# Reading a minibinder's interface with YceD

A lone tyrosine sits in a loop at the binding site on YceD, the large ribosomal RNA subunit accumulation protein of an unclassified betaproteobacterium. Acidic and hydrophobic residues make up much of the remaining site, which faces a three-helix, 72-residue minibinder.

Target sequence: MRAQGARGAPCDRRRWRRERAAAAEPSHCFSEGNDDIIRCFMSHQPVIDGFEFATAGATQEGTLPLSSFPRLQDLLVSDAGDVRYAVHGVRDERGRSSLELRVRATLQLRCQRCLAPLPYEVSEQALLVLAGSQAEIDAEPLDVESPDRVVAAKDMDLRALVEDELILALPYAPRHDGCEARPEGSDRGASSPFAGLRGMMQRKH

Starting binder: NKRFFEIFLKFFRKFMKKKGFSPEDTERAKQLFKRFIRRILRRVKVSEDDDEGDDELKALIRFVFRIIIRII

The two are predicted to dock like this:
Amino acid sequence: MRAQGARGAPCDRRRWRRERAAAAEPSHCFSEGNDDIIRCFMSHQPVIDGFEFATAGATQEGTLPLSSFPRLQDLLVSDAGDVRYAVHGVRDERGRSSLELRVRATLQLRCQRCLAPLPYEVSEQALLVLAGSQAEIDAEPLDVESPDRVVAAKDMDLRALVEDELILALPYAPRHDGCEARPEGSDRGASSPFAGLRGMMQRKH
Amino acid sequence: NKRFFEIFLKFFRKFMKKKGFSPEDTERAKQLFKRFIRRILRRVKVSEDDDEGDDELKALIRFVFRIIIRII
């Protein structure tokens, strides 16, 4: 054992820091120790330095409340739940610094046919090839085969990238398979439990 | 499909100009719009041989306009 300086604290303190703090330190200050922790309470802001993150091959994961995505709210029957994301620094097929972004969520959309809630699963993966400037992107031909480009910044907002992916994943016509219009007066006959249980619901086909 | 790409960009540009958005907001919205159209056209290209012509195109156009509203 050789823990000397304060920054080189004993292995149990170093282990605690690794188990508690991922690559980016949260700014939420309060901890188990009497409010003395000062890396405290600033929530994990999902912000990265784009080129540095990509060059390092870094990884960052997190969850964000679905309610924190304002451009989705009018489509959601409920904003309960979380969006999970992971971003990895990678290189594309041409060796360019890039971000691989994965987004997973269940969106409670409204079925266009029966107006009931429709759980819609999002599981998307995007490759975002970083550019040093907008001019670099503007110089590229407009081609459906070209990669998605984003301008790198020292403070790229991952929440915004995640929101973009959720928007891009939206279905154009959200509808249950085999759905029919919901009966008025939703008494006991509104839906048949046997039809769902038997798997041979005549109206679902 | 370079033709759909150019058509949608033309309409997007006219729409943003008419609304008077700032240059910074316009540039971000344009980048996201390009990503959106490129992603959709990859899907259309993949299913081009599937006899989905007219109905798929109508759905694509409606979807694009719905997304334009959200980008803004």

Every structure and binding outcome here is computed, not measured. Each variant is made from and compared with the reference, the best design so far. Residues numbered up to 72 are the binder's and higher ones the target's, except where marked as target R71.

## 1. R42V and F63R

R42, in helix 2, hydrogen-bonds to the backbone of V144 and S146. F63, in helix 3, rests against L170, P171 and Y172. Is this variant predicted to bind more strongly?

No, far more weakly, and no reliable pose emerges. Valine cannot make arginine's hydrogen bonds, and arginine brings charge to a hydrophobic patch; either could be responsible.

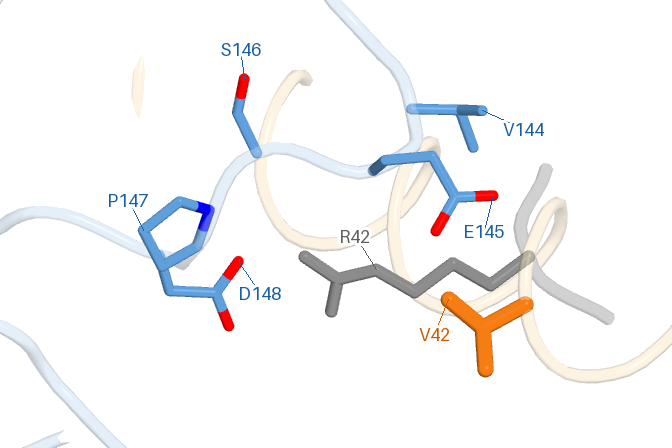
R42V (old side chain gray, new orange) is overlaid on the earlier pose beside target residues V144 to D148 (blue). Here and below, any dashes link polar atoms that lie close in one sampled model; the text follows the consensus of the predictions, so the two can differ.

## 2. F63M and R66K

F63 covers L170 to Y172, while R66 hydrogen-bonds to the Y172 backbone. How do these mutations change predicted binding?

They leave it about as is, and the reference stays. M63 touches only Y172 and K66 loses its hold. New contacts, including I71 against target R71, may compensate.

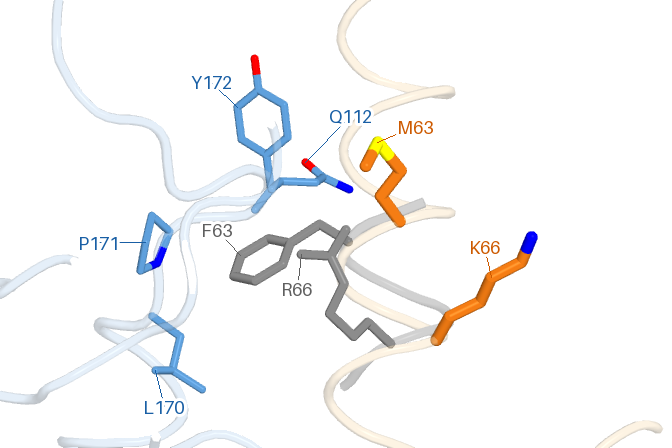
F63M and R66K are shown with L170, P171 and Y172.

## 3. R28H and F36I

In helix 2, R28 has no lasting target contact and F36 leans on L168. What is the computed verdict?

Detrimental. H28 grazes target R71 and D164, and I36 still meets L168, but the pose moves and R42 loses its bond to S146. The smaller isoleucine may fit less well, though neither mutation is isolated.

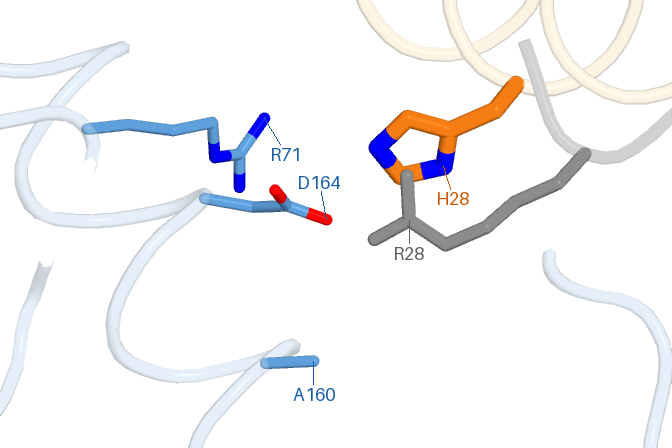
R28H is shown with target R71, A160 and D164.

## 4. Q31D

Q31, in helix 2, lies against Q134 and hydrogen-bonds to it. Is the variant predicted to bind more strongly?

Yes, and it becomes the reference. D31 keeps the hydrogen bond, despite sitting near the like-charged D138. In the shifted pose E27 leaves Q134, K30 forms a salt bridge with D138, and R38 bonds to the S146 backbone. The benefit probably comes from this rearrangement.

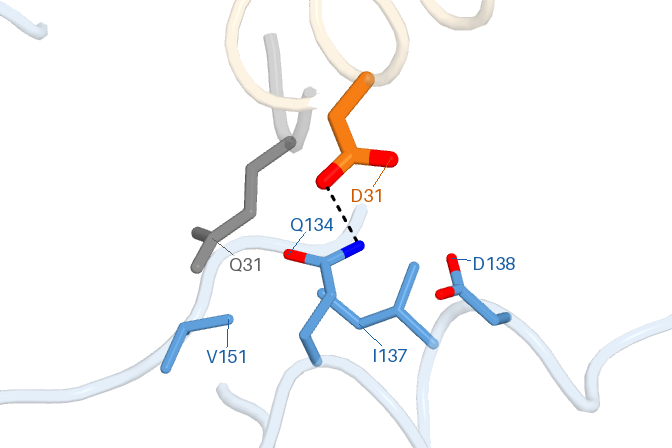
Q31D is shown with Q134, I137, D138 and V151.

## 5. R35V and A59L

R35, in helix 2, lies along L168 and forms salt bridges with D148 and E165. A59, in helix 3, makes no regular contact. What happens to predicted binding?

It erodes severely, leaving no dependable pose. Losing a positive charge between acids is a plausible cause, but the bulkier L59 could contribute.

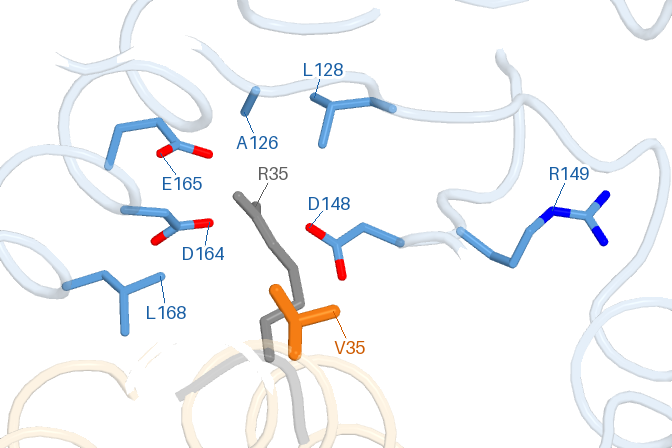
R35V is shown with D148, D164, E165 and L168.

## 6. K2Q and I7E

In helix 1, K2 only brushes L142 and I7 has no steady partner on the target. How do the models judge this pair?

Beneficial, so the reference takes both. Q2 hydrogen-bonds to the L142 backbone, while E7 stays off the target. As the binder resettles, R35 gains D164, F36 gains I167 and K34 meets L142, though R66 and R70 lose polar links. The new fit may explain the gain, which neither mutation can claim alone.

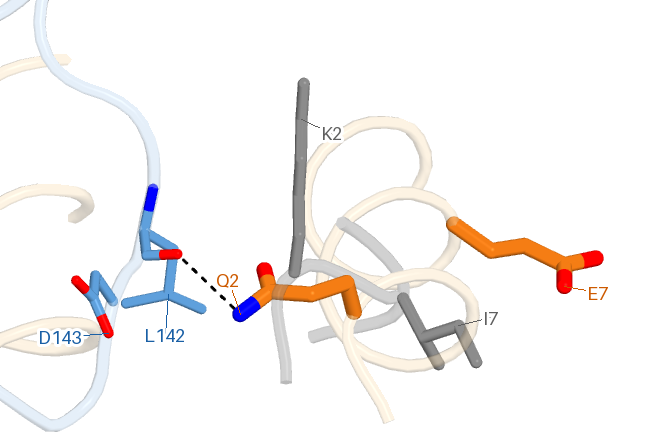
K2Q and I7E are shown with L142 and D143.

## 7. I69L

I69, in helix 3, has no persistent target contact. Does leucine strengthen predicted binding?

No, it appears to weaken it. L69 also stays off the target, so contacts offer no explanation; packing within the binder may be involved.

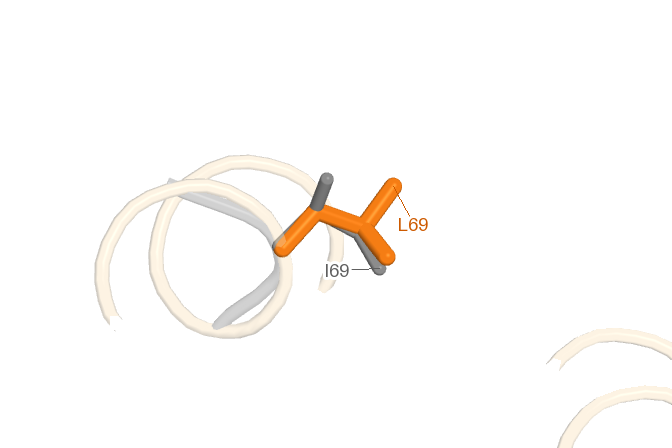
I69L is shown with no target residue close enough to draw.

## 8. F36K and K58R

F36 sits against I167 and L168, while K58, in helix 3, has no firm contact. How does computed binding respond?

It erodes. K36 keeps L168 and hydrogen-bonds to the backbone of L168 and L170, but gives up I167 as the pose shifts. R58 finds no partner. The new bonds may not repay the lost hydrophobic cover.

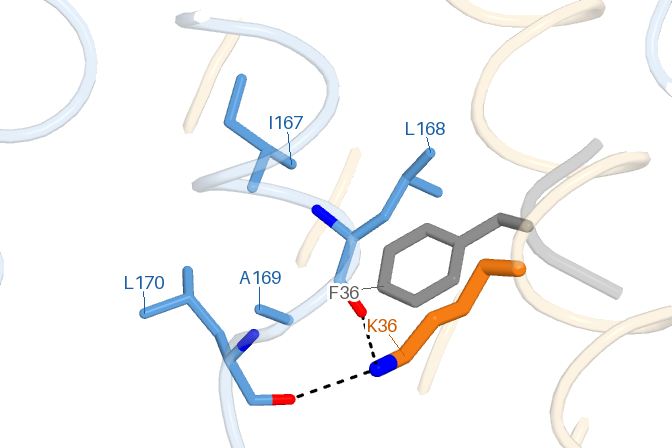
F36K is shown with I167, L168, A169 and L170.

## 9. R39N and A59L

R39, in helix 2, pairs with D148 and E165 and lies against L168. A59 just reaches Y172. What is the predicted verdict?

Strongly detrimental. L59 settles against Y172, but N39 loses its contacts and the pose moves. Short, neutral asparagine probably cannot replace arginine, although A59L again clouds the attribution.

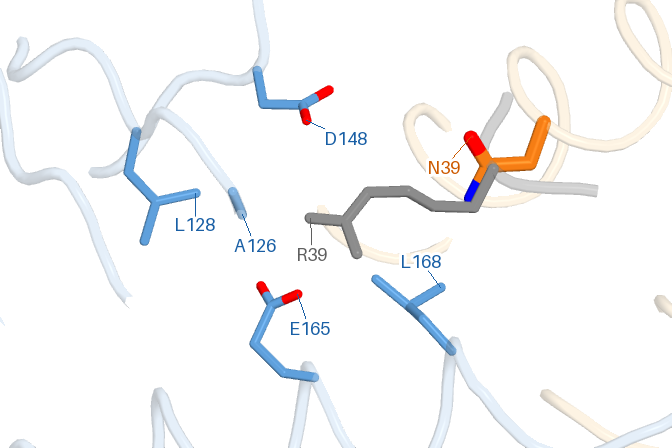
R39N is shown with D148, E165 and L168.

## 10. F15L

F15, in helix 1, makes no sustained contact with the target. Is this variant expected to bind more strongly?

No, far more weakly. L15 makes none either, and the small change in how R38 meets D143 hardly explains the loss. The ring may support the binder's own fold.

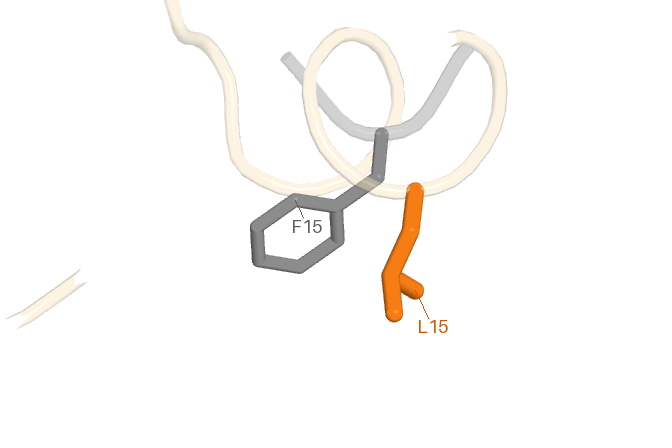
F15L is shown with the old binder overlaid on the new pose and no target residue nearby.

## 11. R38K and L60I

R38, in helix 2, touches D143 and V144, bonds to the S146 backbone and pairs with D148. L60, in helix 3, rests on Y172. What does this pair do to predicted binding?

It boosts it, giving a new reference. K38 lets go of D143 but adds hydrogen bonds to the S146 side chain and P147 backbone. I60 leaves Y172, while I67 and I71 gain L75. Lysine may fit this loop more snugly, but the credit cannot be divided.

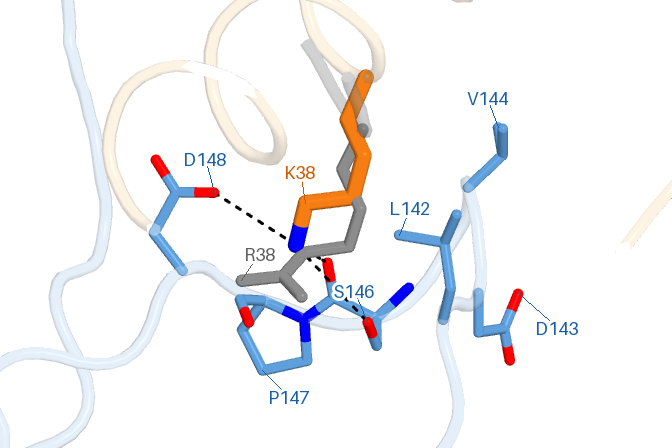
R38K is shown with V144, S146, P147 and D148.

## 12. E27Q and F36K

E27, in helix 2, sits near the like-charged D138, and F36 covers I167 and L168. What is the modelled verdict?

Strongly detrimental. Q27 sheds the charge and meets Q134, while K36 again trades I167 for backbone bonds. D31 loses Q134 and R35 loses D164, which may outweigh any relief from repulsion.

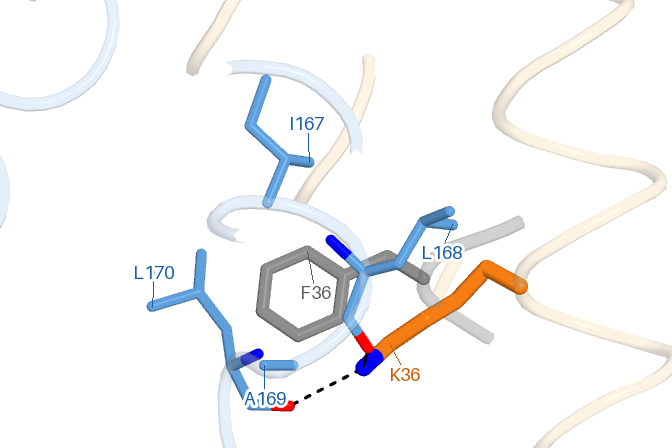
F36K is shown beside I167 to L170.

## 13. F36K and F65M

F36 contacts I167 and L168; F65, in helix 3, has no stable target partner. Is binding predicted to strengthen?

No, it appears much weaker. M65 stays off the target and K36 makes the same trade. The pose shifts, and R43 loses its bond to the L168 backbone. Suspicion falls on the recurring lysine.

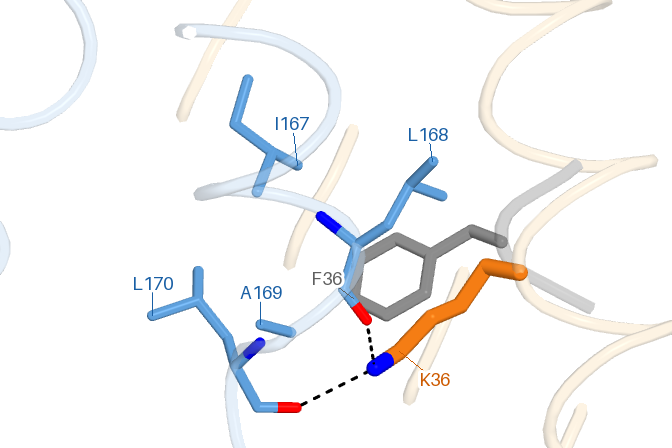
F36K is shown with the stretch from I167 to L170.

## 14. F36K

Here the ring against I167 and L168 is the only thing replaced. How does predicted binding change?

It erodes sharply, so this mutation suffices. K36 bonds to the backbone of L168 and L170, but the binder shifts, breaking the D31–Q134 and R35–D164 links. A large hydrophobic side chain seems to keep helix 2 seated.

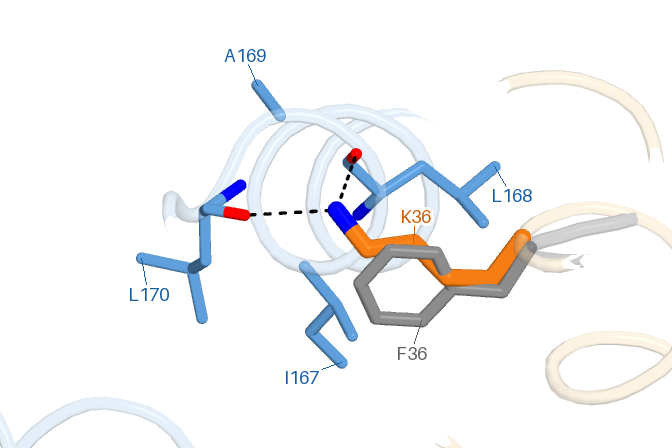
F36K is shown near I167 to L170, with the old binder overlaid on the new pose.

## 15. F8E and L41I

F8, in helix 1, has no consistent target contact, and L41, in helix 2, leans on V144. What verdict do the models return?

Detrimental. I41 keeps V144 and E8 gains no partner, while I71 loses L75. The contacts explain little; replacing a ring with a charge might unsettle the binder.

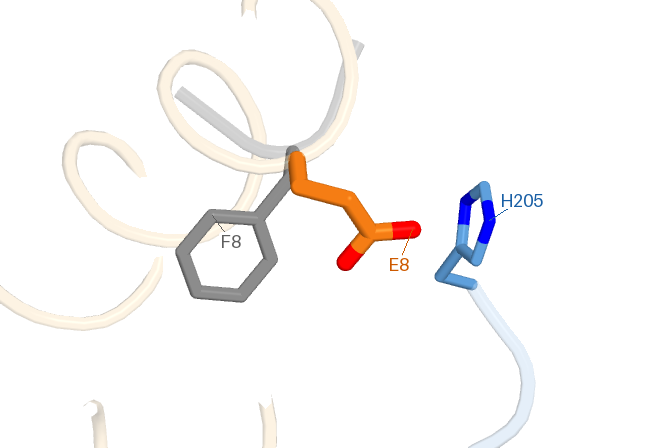
F8E is shown near H205, with the old binder overlaid on the new pose.

## 16. F15L and F36K

F15 lies off the interface, and F36 lies against I167 and L168. Is the combination predicted to bind more strongly?

No, far more weakly, as with each mutation alone. L15 remains off the target. K36 takes up backbone bonds to L168 and L170 while R43 loses its own, suggesting that lysine merely displaces an existing partner.

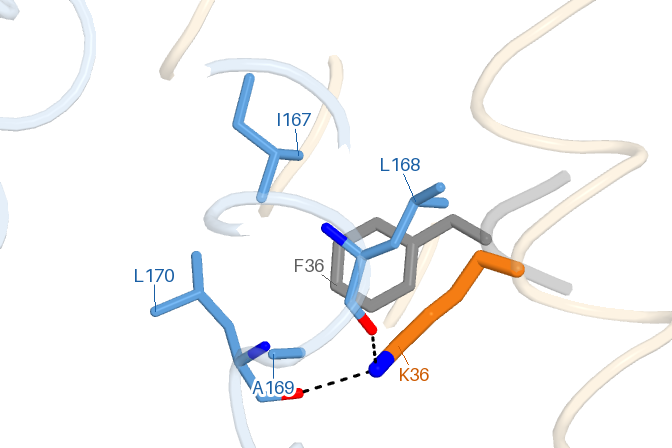
F36K is shown next to I167, L168, A169 and L170.

## 17. I72V

I72, the binder's last residue, has no enduring target contact. How does trimming it affect computed binding?

It leaves binding about as is, and the reference stays. V72 has no partner either, and a chain end can probably spare a methyl group.

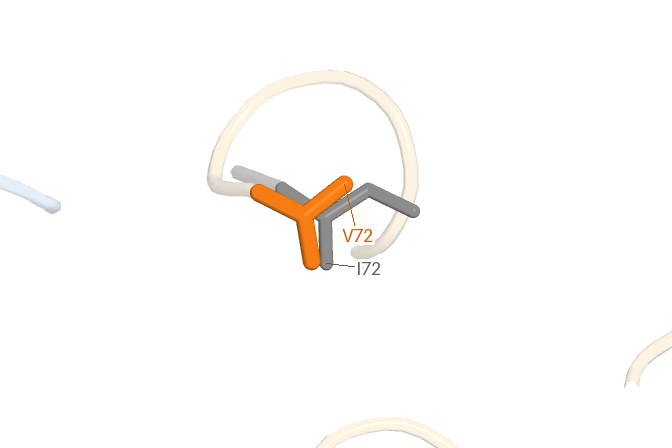
I72V is shown with no target residue close enough to draw.

## 18. K58R

K58 now skims M201. What is the predicted verdict on arginine?

Neutral, so the reference stays. R58 keeps the charge and makes no lasting contact, suggesting a peripheral position.

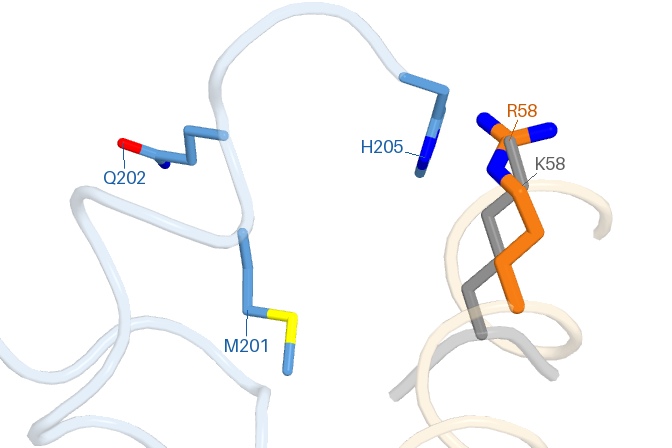
K58R is shown with M201, Q202 and H205.

## What YceD wants from a binder

The best design is variant 11, which carries K2Q, I7E, Q31D, R38K and L60I. It has a confidently modelled interface and is predicted to bind far better than the start.

Final binder: NQRFFEEFLKFFRKFMKKKGFSPEDTERAKDLFKRFIKRILRRVKVSEDDDEGDDELKAIIRFVFRIIIRII

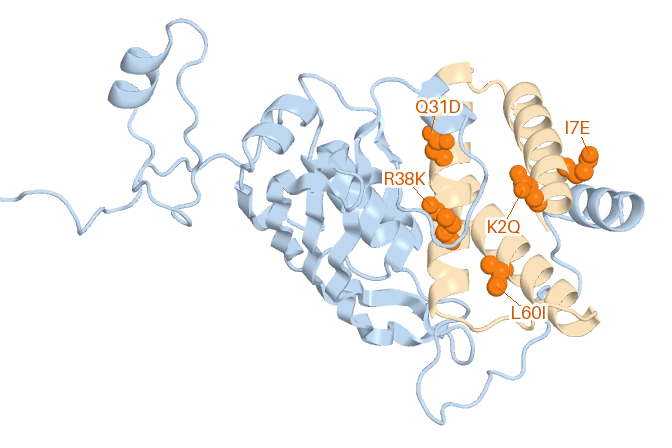
The final complex shows the target in pale blue, the binder in pale orange and the changed side chains as orange spheres.

The predictions favor long, positive side chains along helix 2: R35 and R39 for the acidic cluster around D148 and E165, and K38 and R42 for the loop from V144 to D148. Evidence for each comes from paired mutations. Aspartate is favored over glutamine at 31, facing Q134, with K30 pairing to D138.

They also favor hydrophobic cover, most clearly F36 against I167 and L168. F5 meets L142, L41 meets V144, and I67 and I71 meet L75. Position 63, against P171 and Y172, appears to tolerate methionine as well as phenylalanine.

The models argue against lysine at 36, even with its added hydrogen bonds, and suggest caution in shortening the helix 2 arginines to neutral residues. They also favor keeping F15 and I69, which matter without steadily touching the target.